The starting design was a nanobody that lay across a mostly helical face of its target, a VRR-NUC domain-containing protein from Thermaceae. None of the binders described here was made or tested, so all structures and effects on binding are predictions.

Target sequence: MPGAMDIHSFRRRLAEAMSEAEIQQGIVRYLRATGWVVLEIKGNARRGGTVFQTKGIPDLYAVRKGRSLWLEVKRPGQRPRPEQEALHERLRQEGCEVHVIDGVEALERLL

Starting nanobody: DVQLQASGGGSVQAGGSLRLSCVASQNISGIPLLGWYRQVPGSQRERVALIFQGSNNYAGSVEGRFTISRDNAKNSIYLQMNNLKPEDSAVYYCRALTFYDYWGQGTQVTVSS

Here is the predicted structure of the unmutated complex.
């Protein structure tokens, strides 16, 4: 049996285990179970199929007891796209909490 | 090396329940992926239920019927399977992914109609 895999291979195997959508569902379930109001920011289906929204909006907005979080969900080892990073930075400059997370454990470190 | 020992399989009629156990030979705290996969002959191994980075996640075909859990003190993970259907028949494998990818030996679940 070969030795321990390197960090890149480990992250790839971890990312292969779950889709981003599945990771997001787990995060949403956790937040709602712990009392957060969660808004999923995805291309809303409208009659006619057209979606209009600002490029780079984080995946989730969560609110509880006066605290609000913008949450970008990524598979392990993945980073936000440049347009996402630009909007995240602008939101942070305005005083918002914006975080990139790949699971509930990363989220728990914020709370 | 971590050894994973799966158990709890068996034969049951449709609508029945089984509880699978997987005991690890060492501490499972902090392992980012723990869970259960299943395989029928001739098919690829498929995800059933994972504890992935602290959250429980289920394949759509088992959601609402299966519950994954763990007991860190006993180095064990469990799969409670309720309302079993013939299509749930498979060999069930537990998995622990660290810098090594560990798999249990499997336990057969057979659901008769």
């Amino acid at each position: 049996m070969p030795g321990a895999m390197d960090i890149h291979s480990f992250r790839r195997r971890l990312a292969e285990a779950m889709s981003e959508a599945e990771i997001q569902q787990g995060i949403v379930r956790y937040l709602r179970a712990t009392g957060w109001v969660v808004l999923e920011i995805k291309g809303n289906a409208r009659r006619g199929g057209t979606v209009f929204q600002t490029k780079g909006i984080p995946d989730l907005y969560a609110v509880r007891k006066g605290r609000s979080l913008w949450l970008e969900v990524k598979r392990p080892g993945q980073r936000p796209r440049p347009e996402q990073e630009a909007l995240h930075e602008r939101l942070r400059q305005e005083g918002c909490e914006v975080h990139v997370i790949d699971g509930v454990e990363a989220l728990e470190r914020l709370l | 090396d971590v050894q994973l020992q799966a158990s709890g399989g068996g034969s049951v009629q449709a609508g029945g329940s089984l509880r699978l156990s997987c005991v690890a030979s060492q501490n499972i705290s902090g392992i980012p992926l723990l869970g259960w996969y299943r395989q029928v002959p001739g098919s690829q191994r498929e995800r059933v239920a994972l504890i992935f980075q602290g959250s429980n996640n289920y394949a759509g075909s088992v959601e609402g019927r299966f519950t994954i859990s763990r007991d860190n003190a006993k180095n064990s993970i469990y799969l409670q399977m309720n309302n079993l259907k013939p299509e749930d028949s498979a060999v069930y494998y537990c998995r622990a992914l660290t810098f090594y990818d560990y798999w249990g030996q499997g336990t057969q679940v057979t659901v008769s109609s």

Residues are numbered sequentially along each chain, with no antibody numbering scheme. The nanobody's CDR3 loop rested Leu97 and Phe99 against the target's Phe10, while its Asp101 formed a salt bridge with target Arg13. In CDR2, Phe52 sat among target Leu14, Ala17, Met18, Ile23 and Pro76. Pro32 of CDR1 also touched target Phe10, and the framework's Arg47 paired with target Glu22.

The first design, L97F+Y100F+D101L, was predicted to be very harmful. In CDR3, it enlarged the leucine lying on target Phe10, Arg13 and Leu14, took the hydroxyl off the tyrosine beside target Ala4, and removed the salt bridge to Arg13. Leaving that arginine without its partner may have been costly, but the complex could not be modelled reliably and no single swap can be blamed.

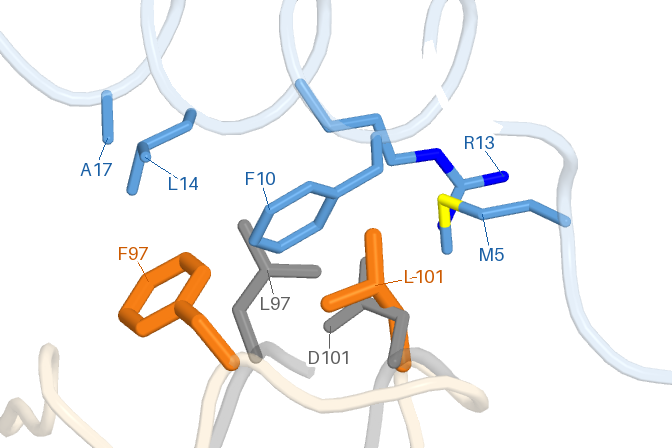
L97F and D101L laid onto the earlier pose near target Phe10, Arg13 and Leu14, with old side chains in gray, new ones in orange and target residues in blue. These views use one predicted model apiece and draw its polar contacts as dashes; the text goes by what most predictions agree on, which may be fewer bonds.

Computed binding also fell sharply with L50M+Y100Q. The binder's Leu50 had rested on target Met18, and its Tyr100 had covered target Gly3 and Ala4, hydrogen bonding to the latter's backbone. Both replacements were more flexible and may have held these surfaces less well, though there was no dependable structure to check.

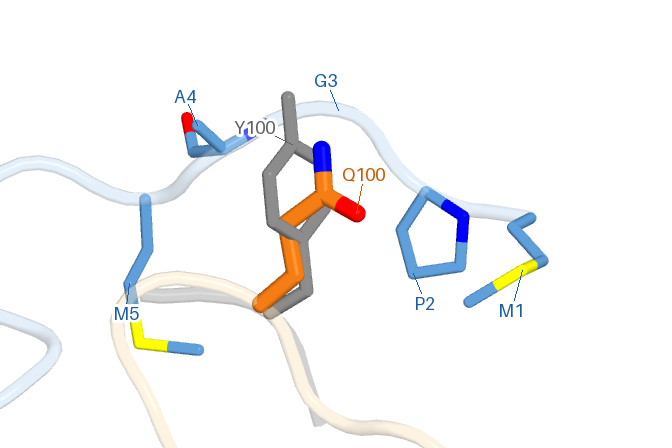
Y100Q beside the target's opening stretch, Met1 to Met5.

G54Y, a single swap in CDR2, was predicted to destabilize the complex. The glycine had only grazed target Val104 and Glu105. A tyrosine offered much more surface, but its placement was too uncertain to show why it did not help here.

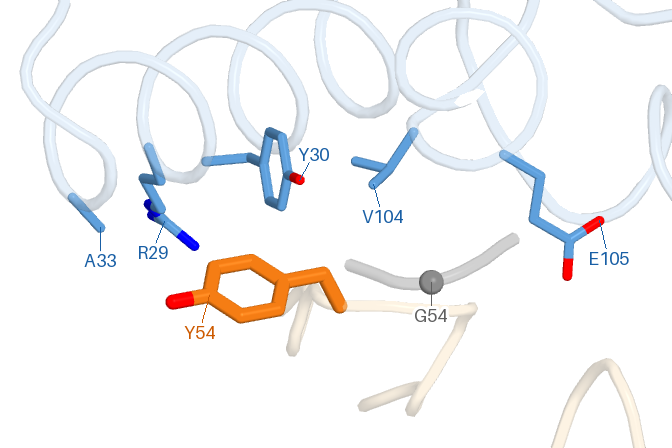
G54Y with target Arg29, Tyr30, Ala33, Val104 and Glu105.

With F52Y+G54Y+Y100R, computed binding went up. The binder's Tyr52 stayed on target Met18 and Ile23, gave up the phenylalanine's other contacts, and gained a hydrogen bond to the backbone of target Asp102. Tyr54 lay against target Val104 and Glu108, while Arg100 kept touching target Ala4 and bonded to the backbone of Pro2. Since G54Y alone had hurt, the gain apparently needed one or both of its companions. This design became the current lead.

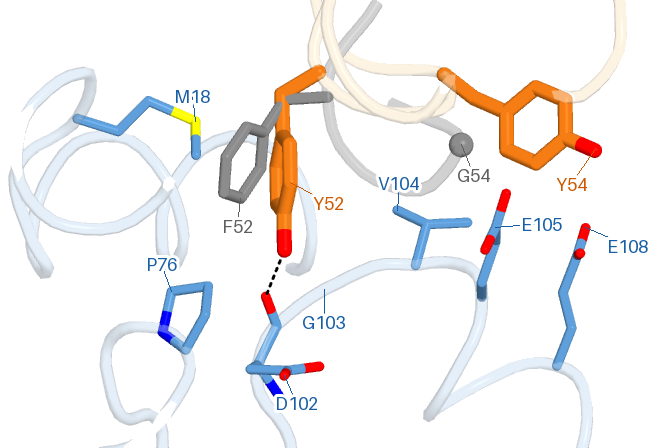
F52Y and G54Y near target Met18, Asp102, Val104 and Glu108.

Adding N57F was predicted to stabilize the complex greatly. In the current lead, this CDR2 asparagine had touched only target Glu22, whereas the phenylalanine spread over Met18, Glu22 and Gln25. A flat ring probably suited the methionine and the nonpolar stems of its polar neighbors.

The rest of the loop settled differently too. The binder's Tyr52 reached target Leu14 and Gly26 and bonded to the backbone of Val104, and Tyr54 now lay on target Tyr30 and Ala33. The swap was carried forward.

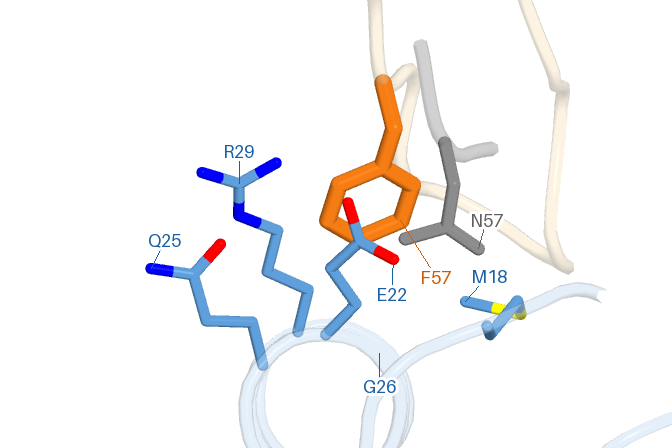
N57F with target Met18, Glu22, Gln25, Gly26 and Arg29.

S55G sent computed binding steeply down. The serine had merely brushed target Gln25, Gly26 and Arg29, so little direct contact was at stake. However, the binder's Tyr52 lost its hold on target Gly26 and Val104, including the backbone hydrogen bond. Glycine may have loosened CDR2 enough to unseat a residue a few positions away.

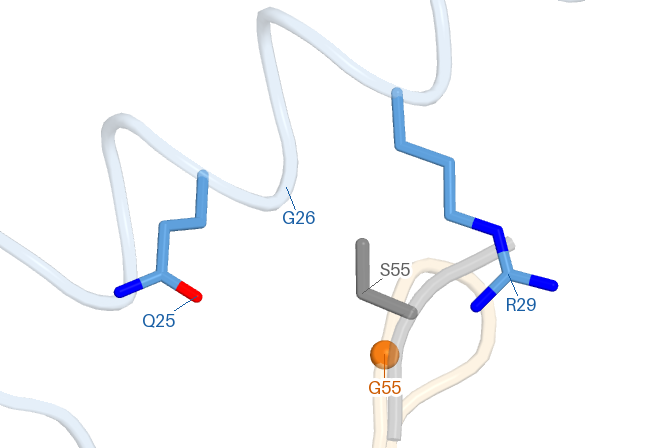
S55G facing target Gln25, Gly26 and Arg29.

The next design, Y52F+Y54G+F57N, was predicted to be strongly destabilizing. It restored the original CDR2 while keeping Arg100. Phe52 returned to its old site around target Ala17 and Ile23, without the tyrosine's hydrogen bonds to Val104 and Glu105. Gly54 left target Tyr30 and Ala33 uncovered, and Asn57 touched only target Met18. Together, the CDR2 swaps evidently mattered a great deal.

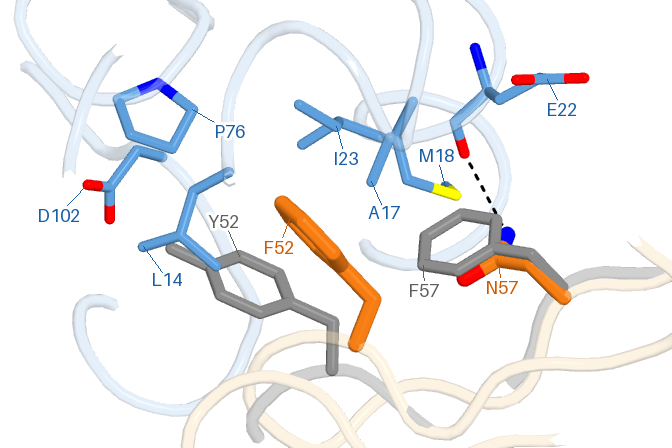
Y52F and F57N near target Leu14, Met18, Glu22 and Ile23, with the old binder laid onto the new pose.

Y52P+S55N was predicted to do severe harm, and it yielded no trustworthy arrangement of the two proteins. Proline could offer neither the ring nor the hydroxyl with which the binder's Tyr52 had engaged target Leu14, Met18, Val104 and Glu105, and it may also have distorted the loop. The part played by asparagine, replacing the lightly touching Ser55, could not be separated out.

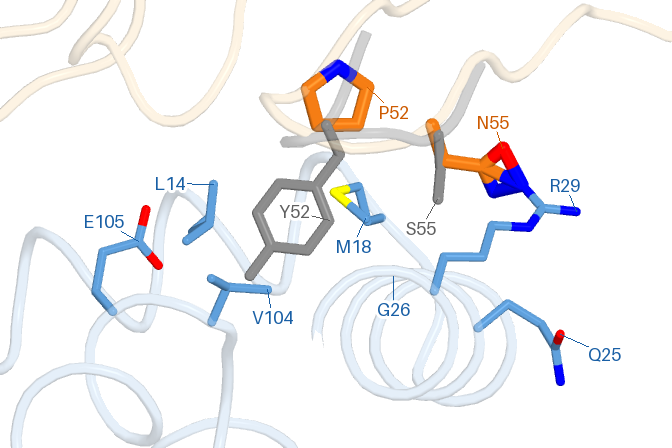
Y52P and S55N among target Leu14, Met18, Arg29, Val104 and Glu105.

On its own, Y52V caused a large drop in computed binding. Valine reached target Met18 but none of the tyrosine's other partners, and it could not supply the hydrogen bonds to Val104 and Glu105. New contacts from the binder's Leu33 and Leu97 to target Leu14 did not compensate. Being hydrophobic was apparently not enough at position 52, where reach and a polar tip both seemed to count.

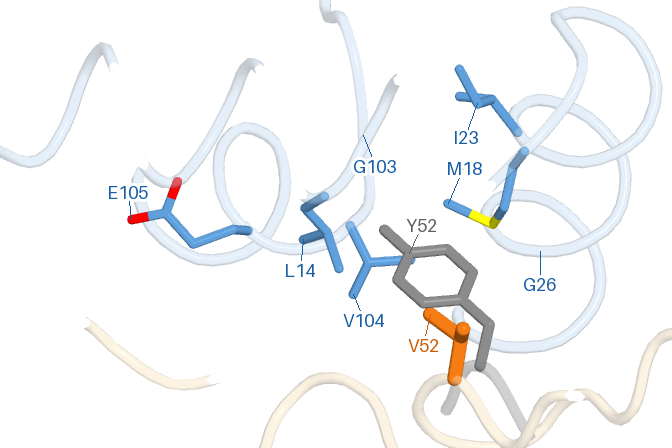
Y52V with target Leu14, Met18, Gly26, Val104 and Glu105.

The pair Q53W+S55A was predicted to be helpful. Like the glutamine before it, the binder's Trp53 lay on target Tyr30 and Val104 and hydrogen bonded to Glu105, but it did so with a broad, rigid ring. Ala55 settled against target Arg29, which the serine had hardly touched. Either swap could have improved the fit, and both went into the current lead.

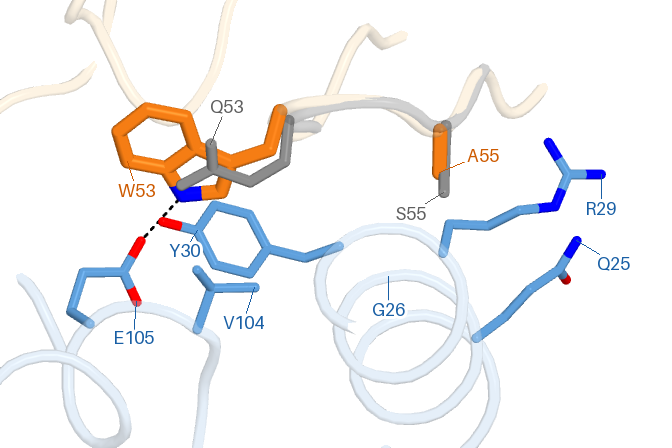
Q53W and S55A beside target Arg29, Tyr30, Val104 and Glu105.

Computed binding went down with L50F+L97I. In CDR2, Phe50 kept the leucine's contact with target Met18 and added Glu22. In CDR3, Ile97 touched target Phe10 and Arg13 just as leucine had. The binder's Phe99 slipped off target Ile7, but other contacts were gained, so the contacts gave no clear explanation for the decline.

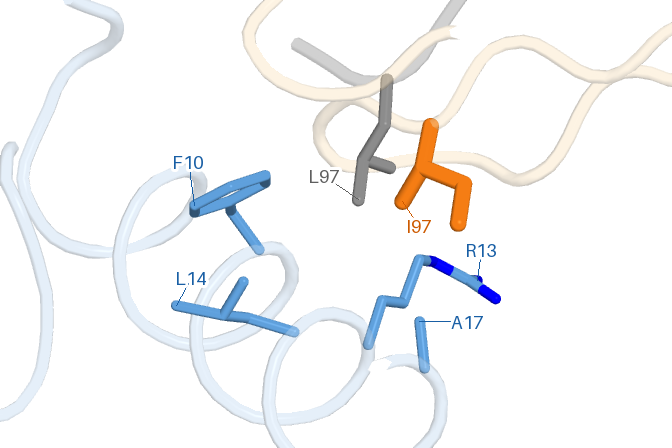
L97I against target Phe10, Arg13, Leu14 and Ala17.

In CDR1, P32V was predicted to be harmful. Valine retained the proline's contact with target Phe10 and also reached Glu105. Proline's rigidity may have helped shape the loop, or a nonpolar group may have been unwelcome beside the glutamate. Either way, touching more of the target did not make a better design.

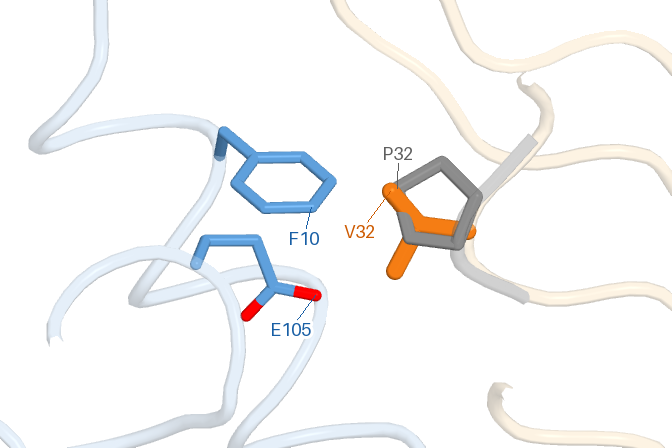
P32V with target Phe10 and Glu105.

F99L was predicted to be harmless, though it brought no gain and was not kept. The CDR3 phenylalanine had spanned target Asp6, Ile7 and Phe10, while leucine held only Ile7. The ring's wider coverage seemed to contribute little.

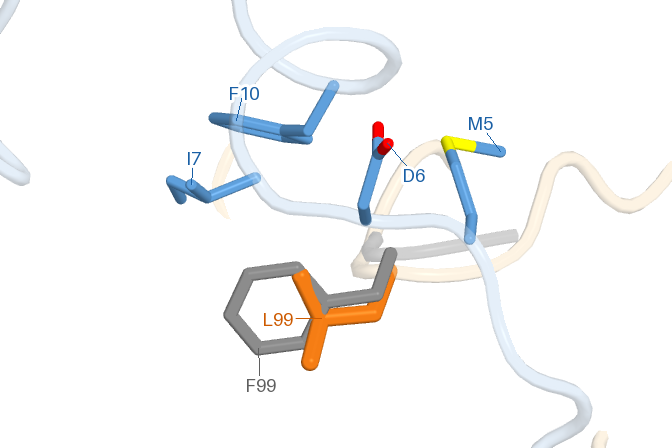
F99L alongside target Met5, Asp6, Ile7 and Phe10.

L97M+R100E likewise left computed binding about where it was. The binder's Met97 added target Leu14 to the leucine's contacts with Phe10 and Arg13. Arg100 no longer had a steady partner in the current lead, and the glutamate replacing it only skimmed target Arg13. The binder's Asp101 lost its salt bridge to that arginine, while Phe99 gained a hydrogen bond to it through the backbone. These changes may have cancelled out, and the current lead stayed.

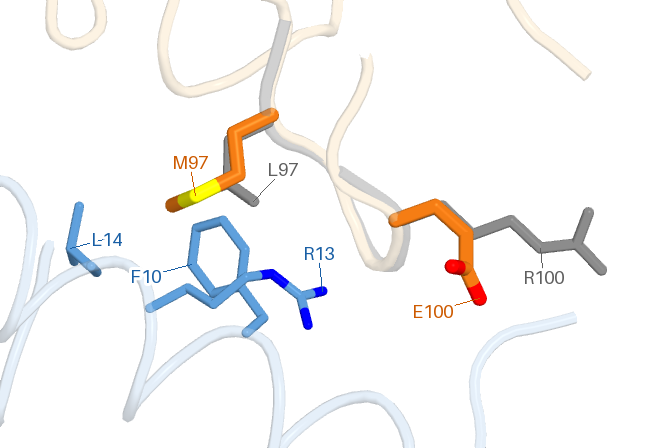
L97M and R100E near target Phe10, Arg13 and Leu14.

The swap W53M was predicted to destabilize the complex. Methionine still lay on target Tyr30 and Val104, but it had no counterpart to the tryptophan's ring NH, and the hydrogen bond to target Glu105 disappeared. The binder's Tyr52 let go of Glu105 as well. This suggested that position 53 needed a hydrogen bond donor, which both glutamine and tryptophan had provided.

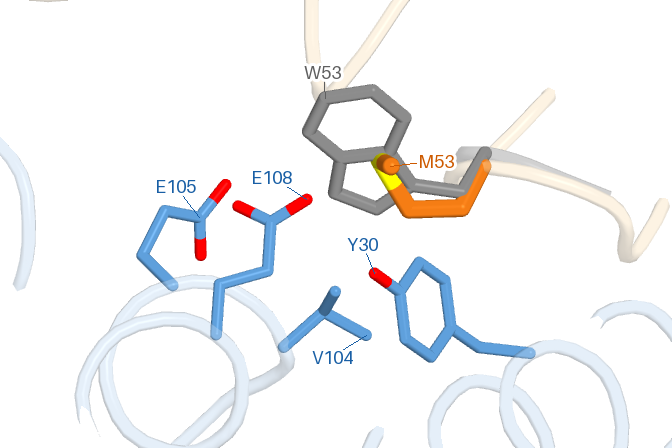
W53M facing target Tyr30, Val104, Glu105 and Glu108.

For Y54R+F57E, computed binding plunged, and no credible pose emerged. Charged side chains replaced the CDR2 rings that had covered target Tyr30 and Ala33 on one side and Met18, Glu22 and Gln25 on the other. Besides losing that nonpolar surface, the design may have put the binder's Glu57 close to the like charge of target Glu22.

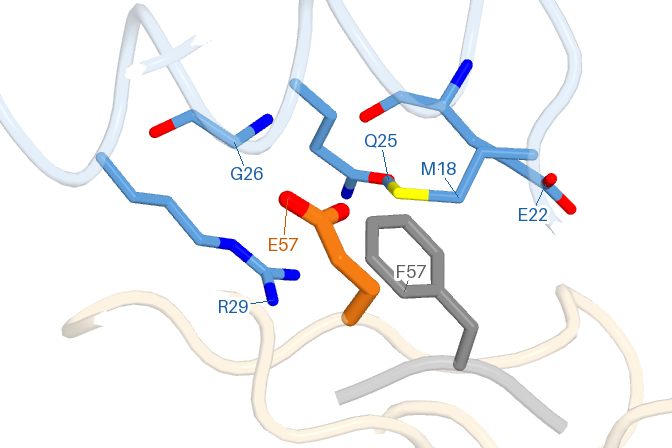
F57E with target Met18, Glu22, Gln25, Gly26 and Arg29.

T98D+F99Y was predicted to be roughly neutral and was not carried forward. At binder position 98, threonine and aspartate alike only brushed target Phe10. Tyr99 made faint contact with target Asp6 and Phe10 and left Ile7. As with leucine, reduced contact at position 99 came at no evident cost.

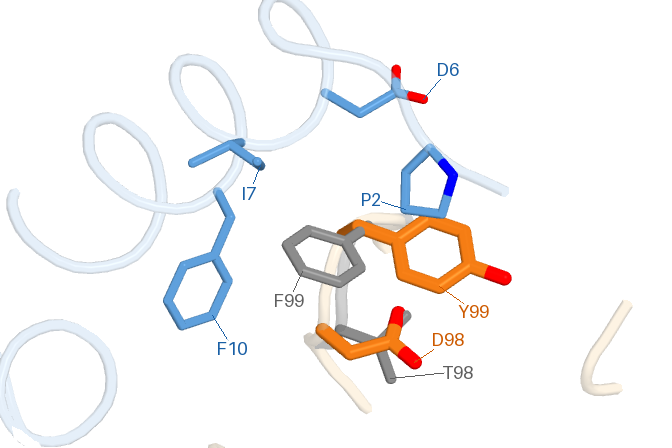
T98D and F99Y near target Pro2, Asp6, Ile7 and Phe10.

Y54F+F57W lowered computed binding. The binder's Phe54 still covered target Tyr30 and Ala33, and Trp57 still covered target Met18, Glu22 and Gln25. With the partners unchanged, the contacts did not reveal whether the missing hydroxyl or the bulkier ring was responsible.

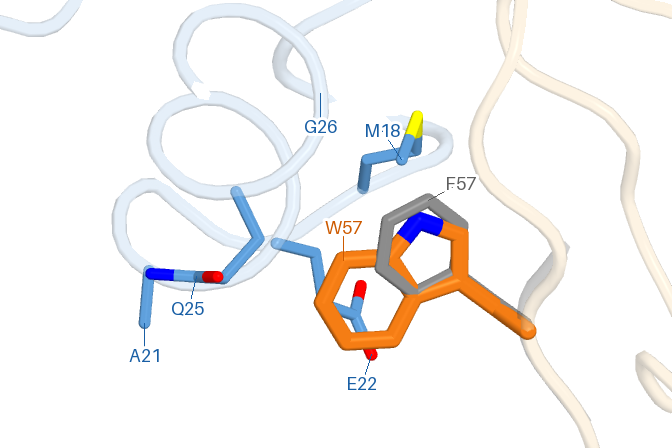
F57W beside target Met18, Ala21, Glu22, Gln25 and Gly26.

F57Y was predicted to be harmless but no improvement. The tyrosine stayed on target Met18 and Glu22, left Gln25, and made hydrogen bonds to the target backbone at Glu22 and Gly26. Those bonds may only have repaid the lost packing and the cost of drawing a hydroxyl out of water.

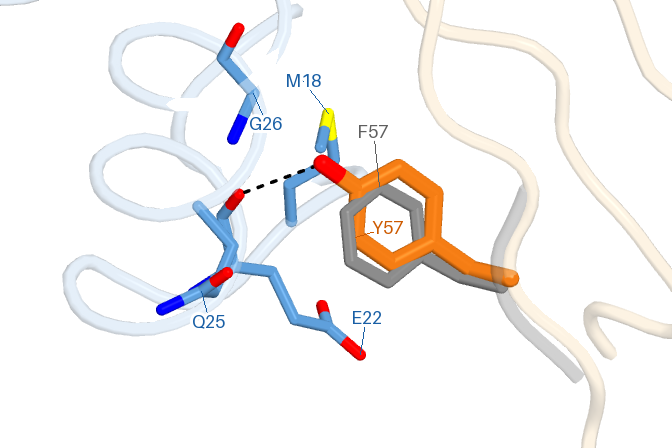
F57Y with target Met18, Glu22, Gln25 and Gly26.

The best design overall was therefore the one reached with Q53W+S55A, which differed from the start by F52Y+Q53W+G54Y+S55A+N57F+Y100R. Its computed binding was far above that of the starting nanobody, and its interface was modelled with confidence.

Final nanobody: DVQLQASGGGSVQAGGSLRLSCVASQNISGIPLLGWYRQVPGSQRERVALIYWYANFYAGSVEGRFTISRDNAKNSIYLQMNNLKPEDSAVYYCRALTFRDYWGQGTQVTVSS

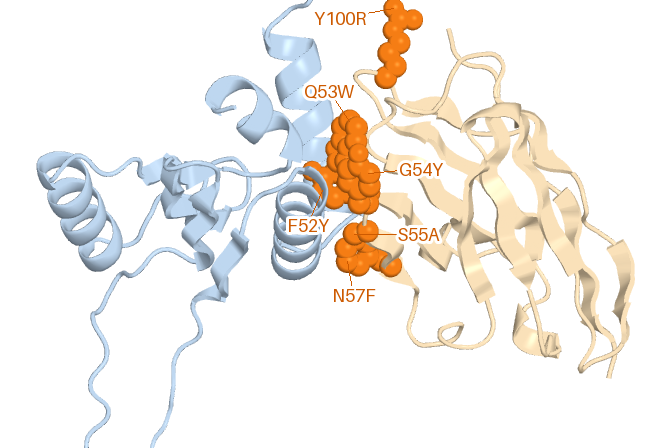
The whole final complex, with the target in pale blue, the binder in pale orange and the side chains that differ from the start as orange spheres.

Against this target, the predictions favor an aromatic-rich CDR2. Binder position 52 did best as a tyrosine, packing on target Leu14, Met18 and Gly26 while hydrogen bonding to Glu105 and the backbone of Val104. Position 57 called for phenylalanine or tyrosine over target Met18 and Glu22. Position 53 suited tryptophan, which combined packing on target Tyr30 and Val104 with a bond to Glu105. Tyr54 over target Tyr30 and Ala33, and a small alanine at 55 against target Arg29, completed the loop, although each was adopted only alongside other swaps.

Elsewhere, the predictions favor keeping the binder's Pro32 and Leu97 on target Phe10 and its Leu50 on target Met18. The salt bridges from binder Arg47 to target Glu22 and from Asp101 to target Arg13 were present at both start and finish, but neither was examined alone. Binder positions 98 to 100 looked comparatively tolerant once CDR2 had been rebuilt.

The predictions argue against a small side chain at binder position 52, methionine at 53, glycine at 55, valine at 32, and charged residues at 54 and 57 together. Extra contacts alone were a poor guide: the favored design covered the target's nonpolar patches with rings while keeping its hydrogen bonds to Val104 and Glu105.